The target is an RQC-minor-1 family DNA-binding protein from Paenibacillus: MKKRIKPLPDPELRAILRAADDIIAEGGRTLLSKILKGSKERKLLELGLDRNPSYGYYKDLTLEQIMDKVDHMIRTGFLETELNGKLPTIIFTPRGWAIERERRAEEFVQEWDRWLENNVTPLNMEYLKDGIGA

The starting binder is a nanobody, numbered sequentially along its chain: QVQLQESGGGSVQPGGSLTLSCAASGYTLSNNIVGWFRQAPGKENEGVAAIDVRYDLTTYADSVKGRFTISRDNAKDTVYLRMNSLKPEDTAIYYCASMNLRFGSPGDEIYWGQGTQVTVSS

The predicted pose of the binder on its target:
């Protein structure tokens, strides 16, 4: 008997989707797993991927265990691979995209409100007006 | 070199329309929040509208909601502010700003345009 495969718990599902967002159509399962591991590999750091909010989310797991989590996301229909060249890359399914977009919408409103409350006066605009406007 | 350039400002009568443009050069907007801000003489700088370009998410200040529309054209790396039903209170210098969201630290990479004047008077 084969049971229907359940999605990962919401915190893990969201963390993996957030990590994947920075490499959509550019990186594969291994790179996604290294972001989640918190790898200090030179290439990953040069791409700034260590600044992803989910960097190191699975630091206590092995890469193999993390790869299993990523593969589970593919099997449950939140991510998929696209083969448009020599190497497969990660893309969102419509289901995965919808979840990440909804989360981003909540964060977008909060971030905009924070900018309005705390950083209303842009330094460059004031400088440019004084420096250019004779 | 990253540059933002506003255009489309001008003078119109009350009830008129204008469309402002914010064009990027040396930089792509596809992973950015782009915001429009305005400052009238003697008043504080105020946020008008913002778009998360990647996710096509928008938000507006209450004072312009229903009258202004922010949108993007990714092929041109340009964000637009379509302003309808303009009022004298909308008179200001309008500025666009771009913030990179891909790395989650927009404070370190905020880019501002030079501004474009909008004047609404009879």
């Amino acid at each position: 008997m084969k049971k229907r495969i359940k999605p990962l718990p919401d915190p893990e599902l969201r963390a993996i989707l957030r990590a994947a967002d920075d490499i959509i159509a550019e990186g594969g399962r291994t790179l996604l797993s290294k972001i989640l591991k918190g790898s200090k590999e030179r290439k990953l750091l040069e791409l700034g991927l260590d600044r992803n909010p989910s960097y190191g989310y699975y630091k206590d797991l092995t890469l193999e265990q993390i790869m299993d989590k990523v593969d589970h996301m593919i099997r449950t229909g939140f991510l998929e691979t696209e083969l448009n060249g020599k190497l497969p890359t990660i893309i969102f399914t419509p289901r995965g995209w919808a979840i990440e977009r909804e989360r981003r919408a909540e964060e977008f409103v909060q971030e905009w409100d924070r900018w309005l409350e705390n950083n209303v006066t842009p330094l460059n605009m004031e400088y440019l007006k004084d420096g250019i406007g004779a | 070199q990253v540059q933002l350039q506003e255009s489309g400002g001008g003078s119109v009568q009350p009830g008129g329309s204008l469309t402002l443009s914010c064009a990027a050069s040396g930089y792509t907007l596809s992973n950015n929040i782009v915001g429009w801000f305005r400052q009238a003489p003697g008043k504080e700088n105020e946020g008008v509208a913002a778009i998360d370009v990647r996710y096509d998410l928008t938000t507006y200040a209450d004072s312009v909601k229903g009258r202004f529309t922010i949108s993007r054209d990714n092929a041109k790396d340009t964000v637009y502010l379509r302003m309808n039903s303009l009022k004298p209170e909308d008179t200001a210098i309008y500025y666009c700003a771009s913030m990179n969201l891909r790395f989650g630290s927009p404070g370190d990479e905020i880019y501002w345009g030079q501004g474009t004047q909008v004047t609404v008077s009879s």

The site is mostly helical. The target's aromatic F108, W112 and W115 offer a broad hydrophobic surface, accompanied by charged residues such as D21, R101, R104 and E111. The binder's CDR2 loop stretches from target D21 to target W112, while CDR3 meets target W115. Every structure and every shift in binding described here is predicted, not measured.

## Round 1: D52S

Compared with the starting design, D52S is predicted to enhance affinity. This CDR2 position rests against target F108 both before and after, so the benefit may come from removing a negative charge beside an aromatic ring. Nearby, binder Y55 trades its packing against target E100 and R101 for a hydrogen bond to R104. This design becomes the current lead.

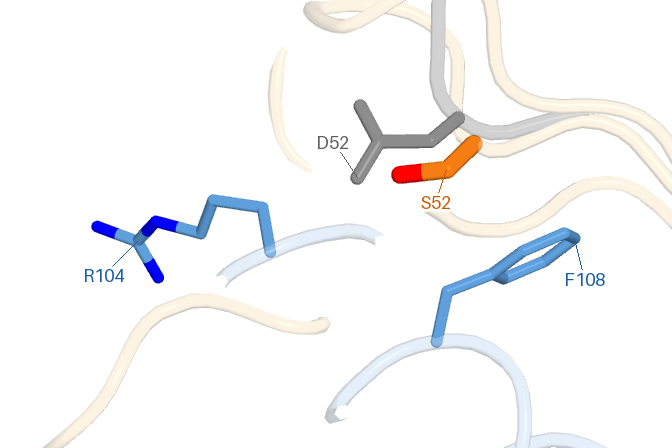
D52S beside target R104 and F108, with the old side chain in gray, the new one in orange and target residues in blue. Each close-up shows one of several predicted models, with close polar atoms joined by dashes; a bond that most other predictions lack is treated as absent in the text.

## Round 2: T58K/F103D

No effect on affinity is expected from T58K/F103D. In CDR2, position 58 only grazes target F108 either way. In CDR3, aspartate gives up the contacts F103 makes with target D22 and R51, and the pose shifts. Those contacts may be dispensable, though the changes could offset each other. Neither is kept.

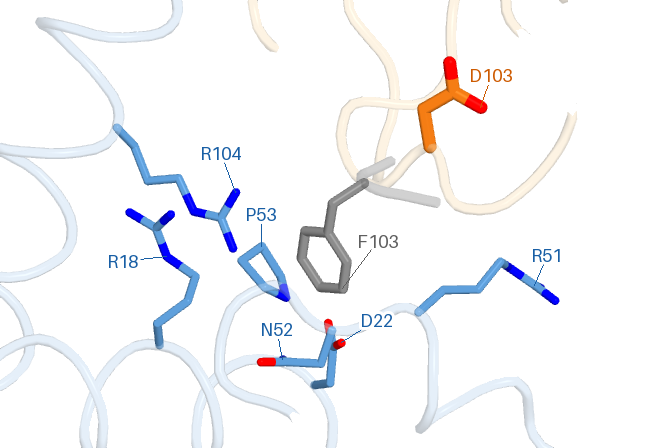
F103D with target D22, R51 and their neighbors.

## Round 3: R54N

The R54N variant is predicted to bind worse. In CDR2, arginine forms a salt bridge with target D21 and a hydrogen bond to its backbone. The shorter, neutral asparagine makes no lasting contact, which likely explains the loss. R54 stays.

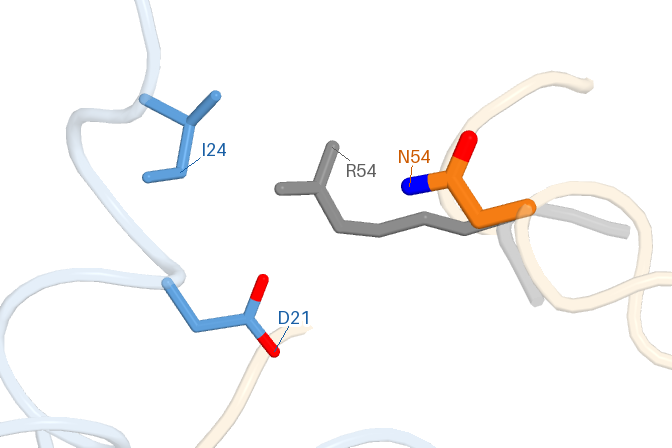
R54N near target D21 and I24.

## Round 4: L57F

Should the binder carry L57F, its affinity is expected to hold steady. Like leucine, the new CDR2 ring lies against target R101, R104, A105 and F108. It finds no new partner, and binder Y55 and D56 lose their backbone hydrogen bonds to target R101. The current lead stands.

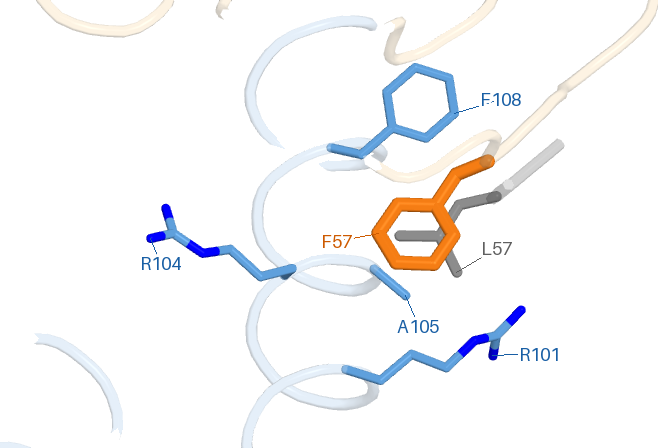
L57F among target R101, R104, A105 and F108.

## Round 5: I110L

Against the current lead, I110L is predicted to preserve affinity. This CDR3 residue keeps its contact with target W115 and now also reaches V120. Touching more of the target brings no evident benefit here, and the change is dropped.

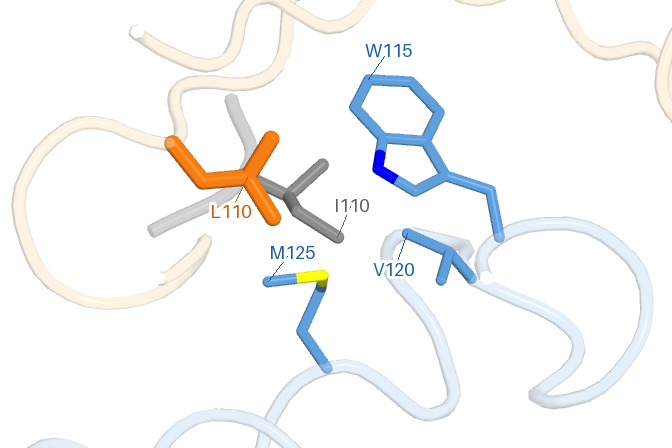
I110L with target W115, V120 and M125.

## Round 6: T59S

The computed effect of T59S on affinity is detrimental. Serine in this CDR2 position still touches target F108 and W112, and even adds a hydrogen bond to the latter. However, it lacks threonine's methyl group, and binder F37 loses contact with the same tryptophan. Snug hydrophobic packing may matter more here than the added bond. T59 stays.

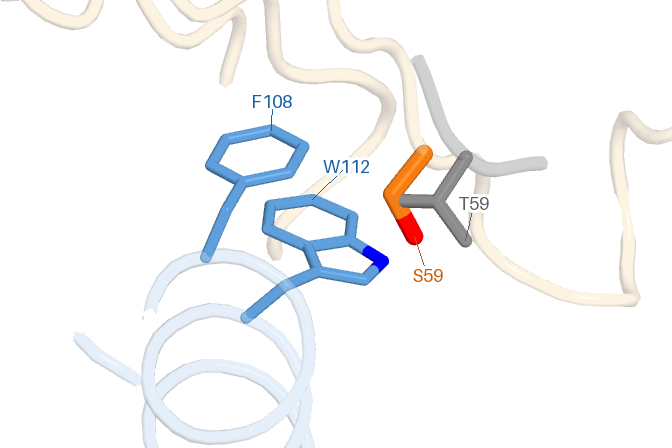
T59S beside target F108 and W112.

## Round 7: S52N/T58I

The S52N/T58I variant is modelled as binding worse. Both CDR2 positions keep their relationship to target F108, with 52 against it and 58 just brushing it. The contacts do not explain the decline, and neither change can be singled out. Both are discarded.

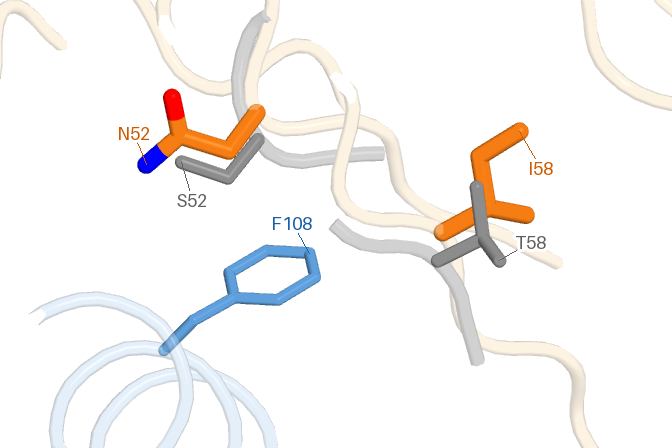
S52N/T58I around target F108.

## Round 8: I33M/D56E

With I33M/D56E, affinity is expected to stay level. In CDR1, methionine extends beyond target F108 to E111, W112 and W115. In CDR2, position 56 loses its backbone hydrogen bond to target R101. A gain and a loss may cancel, or both may be unimportant. The current lead is unchanged.

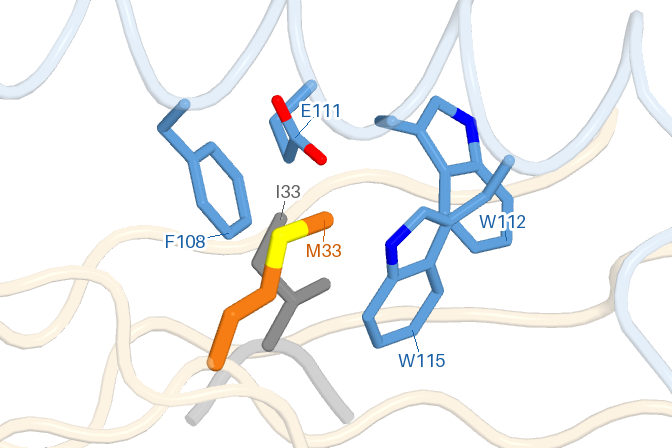
I33M with target F108, E111, W112 and W115.

## Round 9: S52L

Relative to the current lead, S52L is predicted to maintain affinity. Leucine leans on target F108 just as serine does. Since a larger residue fits this CDR2 spot, round 1 probably owes more to removing charge than to saving space. Serine stays.

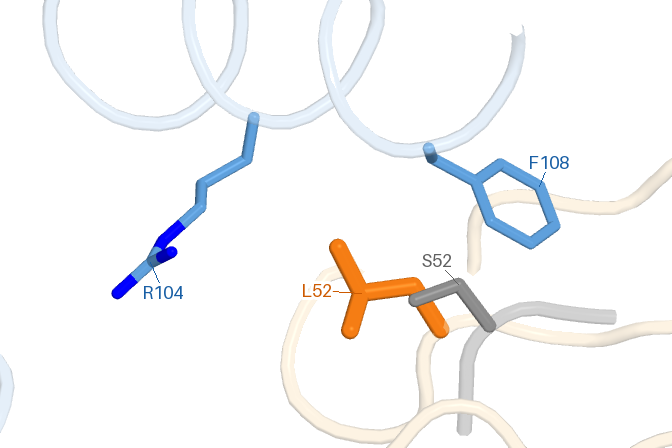
S52L beside target R104 and F108.

## Round 10: G104L

G104L has no expected effect on affinity. Glycine at this CDR3 position has no stable target partner, whereas leucine reaches target E111. A charged glutamate may offer little reward to a hydrophobic side chain. The change is not kept.

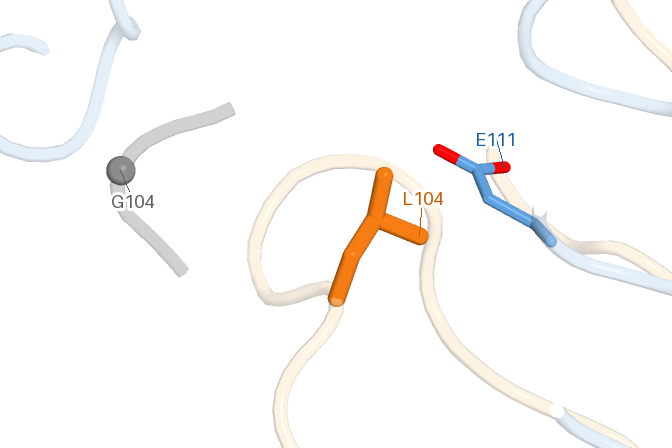
G104L near target E111, with the old binder overlaid on the new pose.

## Round 11: F103Y

The F103Y variant is predicted to bind about as well as the current lead. With its added hydroxyl, the CDR3 ring still meets target R51 but no longer D22, again suggesting that this D22 contact is optional. F103 remains.

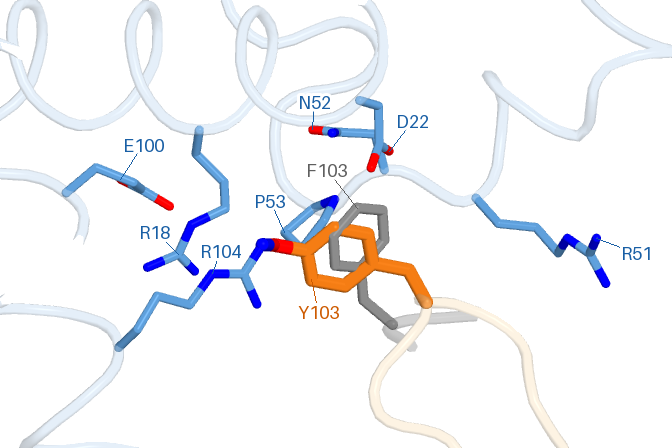
F103Y with target D22, R51 and surrounding residues.

## Round 12: R54D/L57V

Should the binder carry R54D/L57V, its predicted affinity falls sharply. The complex cannot be modelled reliably, so the new contacts are unknown. Aspartate plausibly turns attraction to target D21 into repulsion, while valine offers less surface to the target helix spanning R101 to F108. Their shares cannot be separated, and both CDR2 changes are dropped.

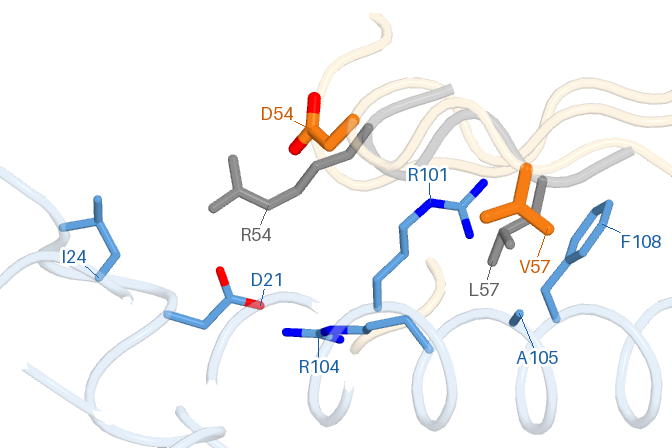
R54D/L57V with target D21, I24, R101, R104, A105 and F108.

## Round 13: F103H

Compared with the current lead, F103H is predicted to preserve affinity. The smaller, more polar ring leaves target D22 and R51 for P53. This part of CDR3 seems able to settle in several ways. Phenylalanine is retained.

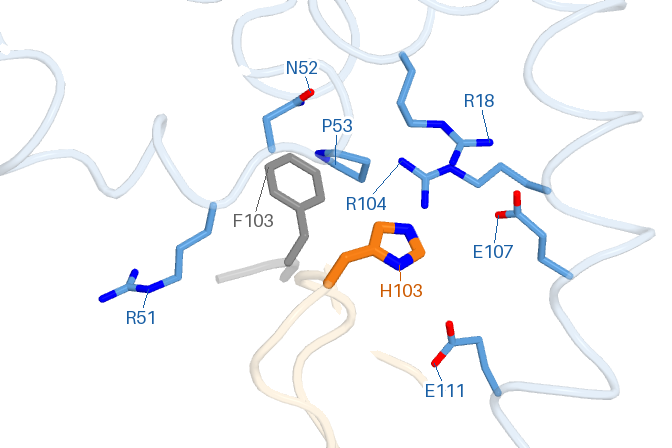
F103H with target R51, N52, P53 and nearby residues.

## Round 14: L101M

The predicted effect of L101M on affinity is beneficial. Both side chains at this CDR3 position sit against target E111, so the contacts alone do not explain the gain. Flexible, unbranched methionine may simply fit that surface more comfortably. L101M joins the current lead.

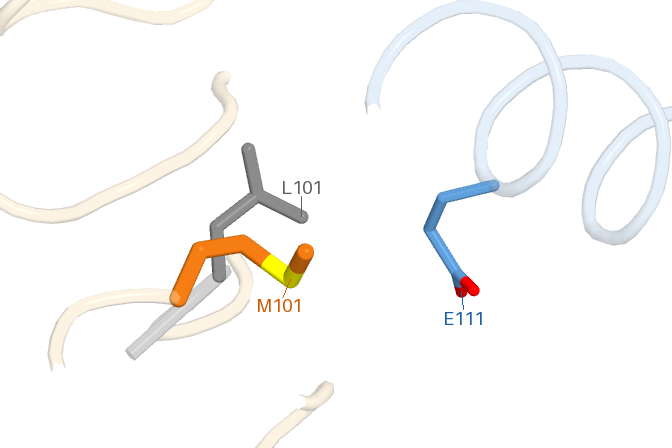
L101M beside target E111.

## Round 15: G104I

The G104I variant is expected to bind worse. Glycine skims target P53 and R104, while isoleucine only brushes E107, E111 and R114. Binder M101 gains contact with target R104 and F108, suggesting that CDR3 rearranges. Leucine is tolerated in round 10, albeit before L101M, so isoleucine's branching near the backbone may be the trouble. Glycine stays.

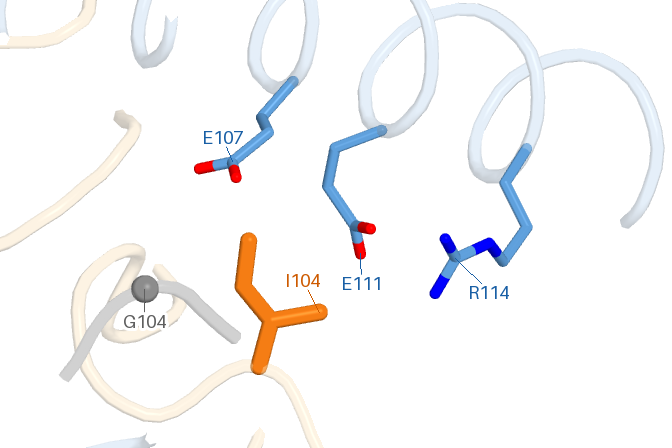
G104I near target E107, E111 and R114, with the old binder overlaid on the new pose.

## Round 16: L57F/A97P

With L57F/A97P, affinity is predicted to rise. F57 keeps leucine's partners, again at the cost of the backbone hydrogen bonds to target R101. At the base of CDR3, proline touches target W115 as alanine does. Elsewhere, binder I33 reaches target W112, and binder R102 gains hydrogen bonds to target R104 and the backbone of L47.

Proline may help organize CDR3, especially as L57F alone looks neutral on an earlier lead. But A97P is never tested alone, so the credit goes to the pair, and both are carried forward.

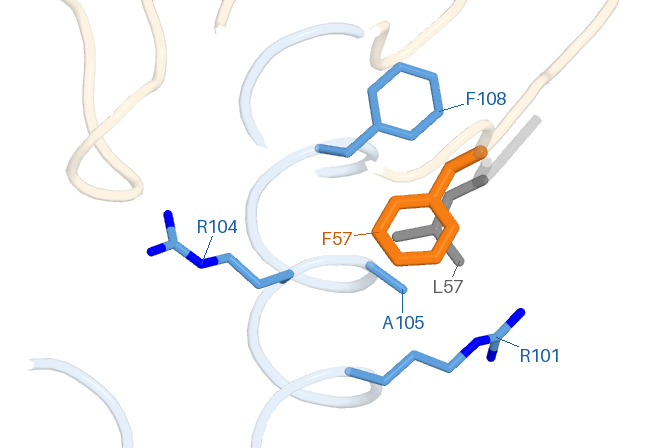
L57F against target R101, R104, A105 and F108.

## Round 17: I33L/F57V

Against the current lead, I33L/F57V is predicted to reduce affinity. Leucine keeps all of isoleucine's partners in CDR1, but valine in CDR2 loses target R101 and R104, retaining only A105 and F108. Binder R102 also loses its hydrogen bond to target L47. The shorter side chain at 57 is the likelier cause, though it is not tested alone. Neither change is kept.

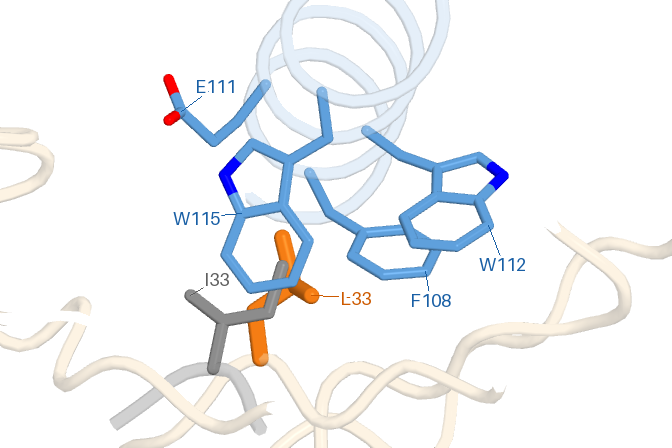
I33L with target F108, E111, W112 and W115.

## What this target wants

The best design carries D52S/L57F/A97P/L101M and is predicted to bind far better than the start, with a confidently modelled interface: QVQLQESGGGSVQPGGSLTLSCAASGYTLSNNIVGWFRQAPGKENEGVAAISVRYDFTTYADSVKGRFTISRDNAKDTVYLRMNSLKPEDTAIYYCPSMNMRFGSPGDEIYWGQGTQVTVSS

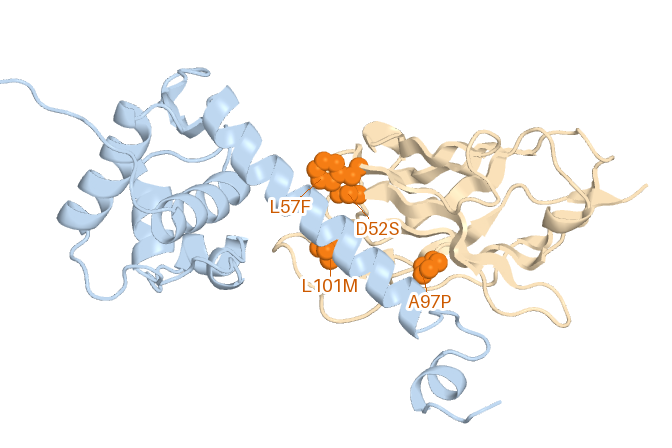
The final complex, with the target in pale blue, the binder in pale orange and the side chains that differ from the start as orange spheres.

The predictions favor close, largely hydrophobic cover over target F108, W112 and W115, supplied by binder I33, F37, A50, T59, P97, M99 and I110. They also favor a polar anchor at target D21, where binder R54 provides a long, positive side chain and Y55 adds a hydrogen bond.

Elsewhere on the binder, position 57 suits leucine or phenylalanine, with the best result from F57 paired with P97. Position 52 does better with serine or leucine than with aspartate, and 101 prefers methionine to leucine. Position 103 accepts several side chains.

The predictions argue against replacing R54, trimming T59 to serine or putting isoleucine at 104. Valine at 57 and S52N/T58I also look unfavorable, though that evidence comes from paired changes. Extra contacts alone, as with leucine at 104 or 110, bring no predicted gain.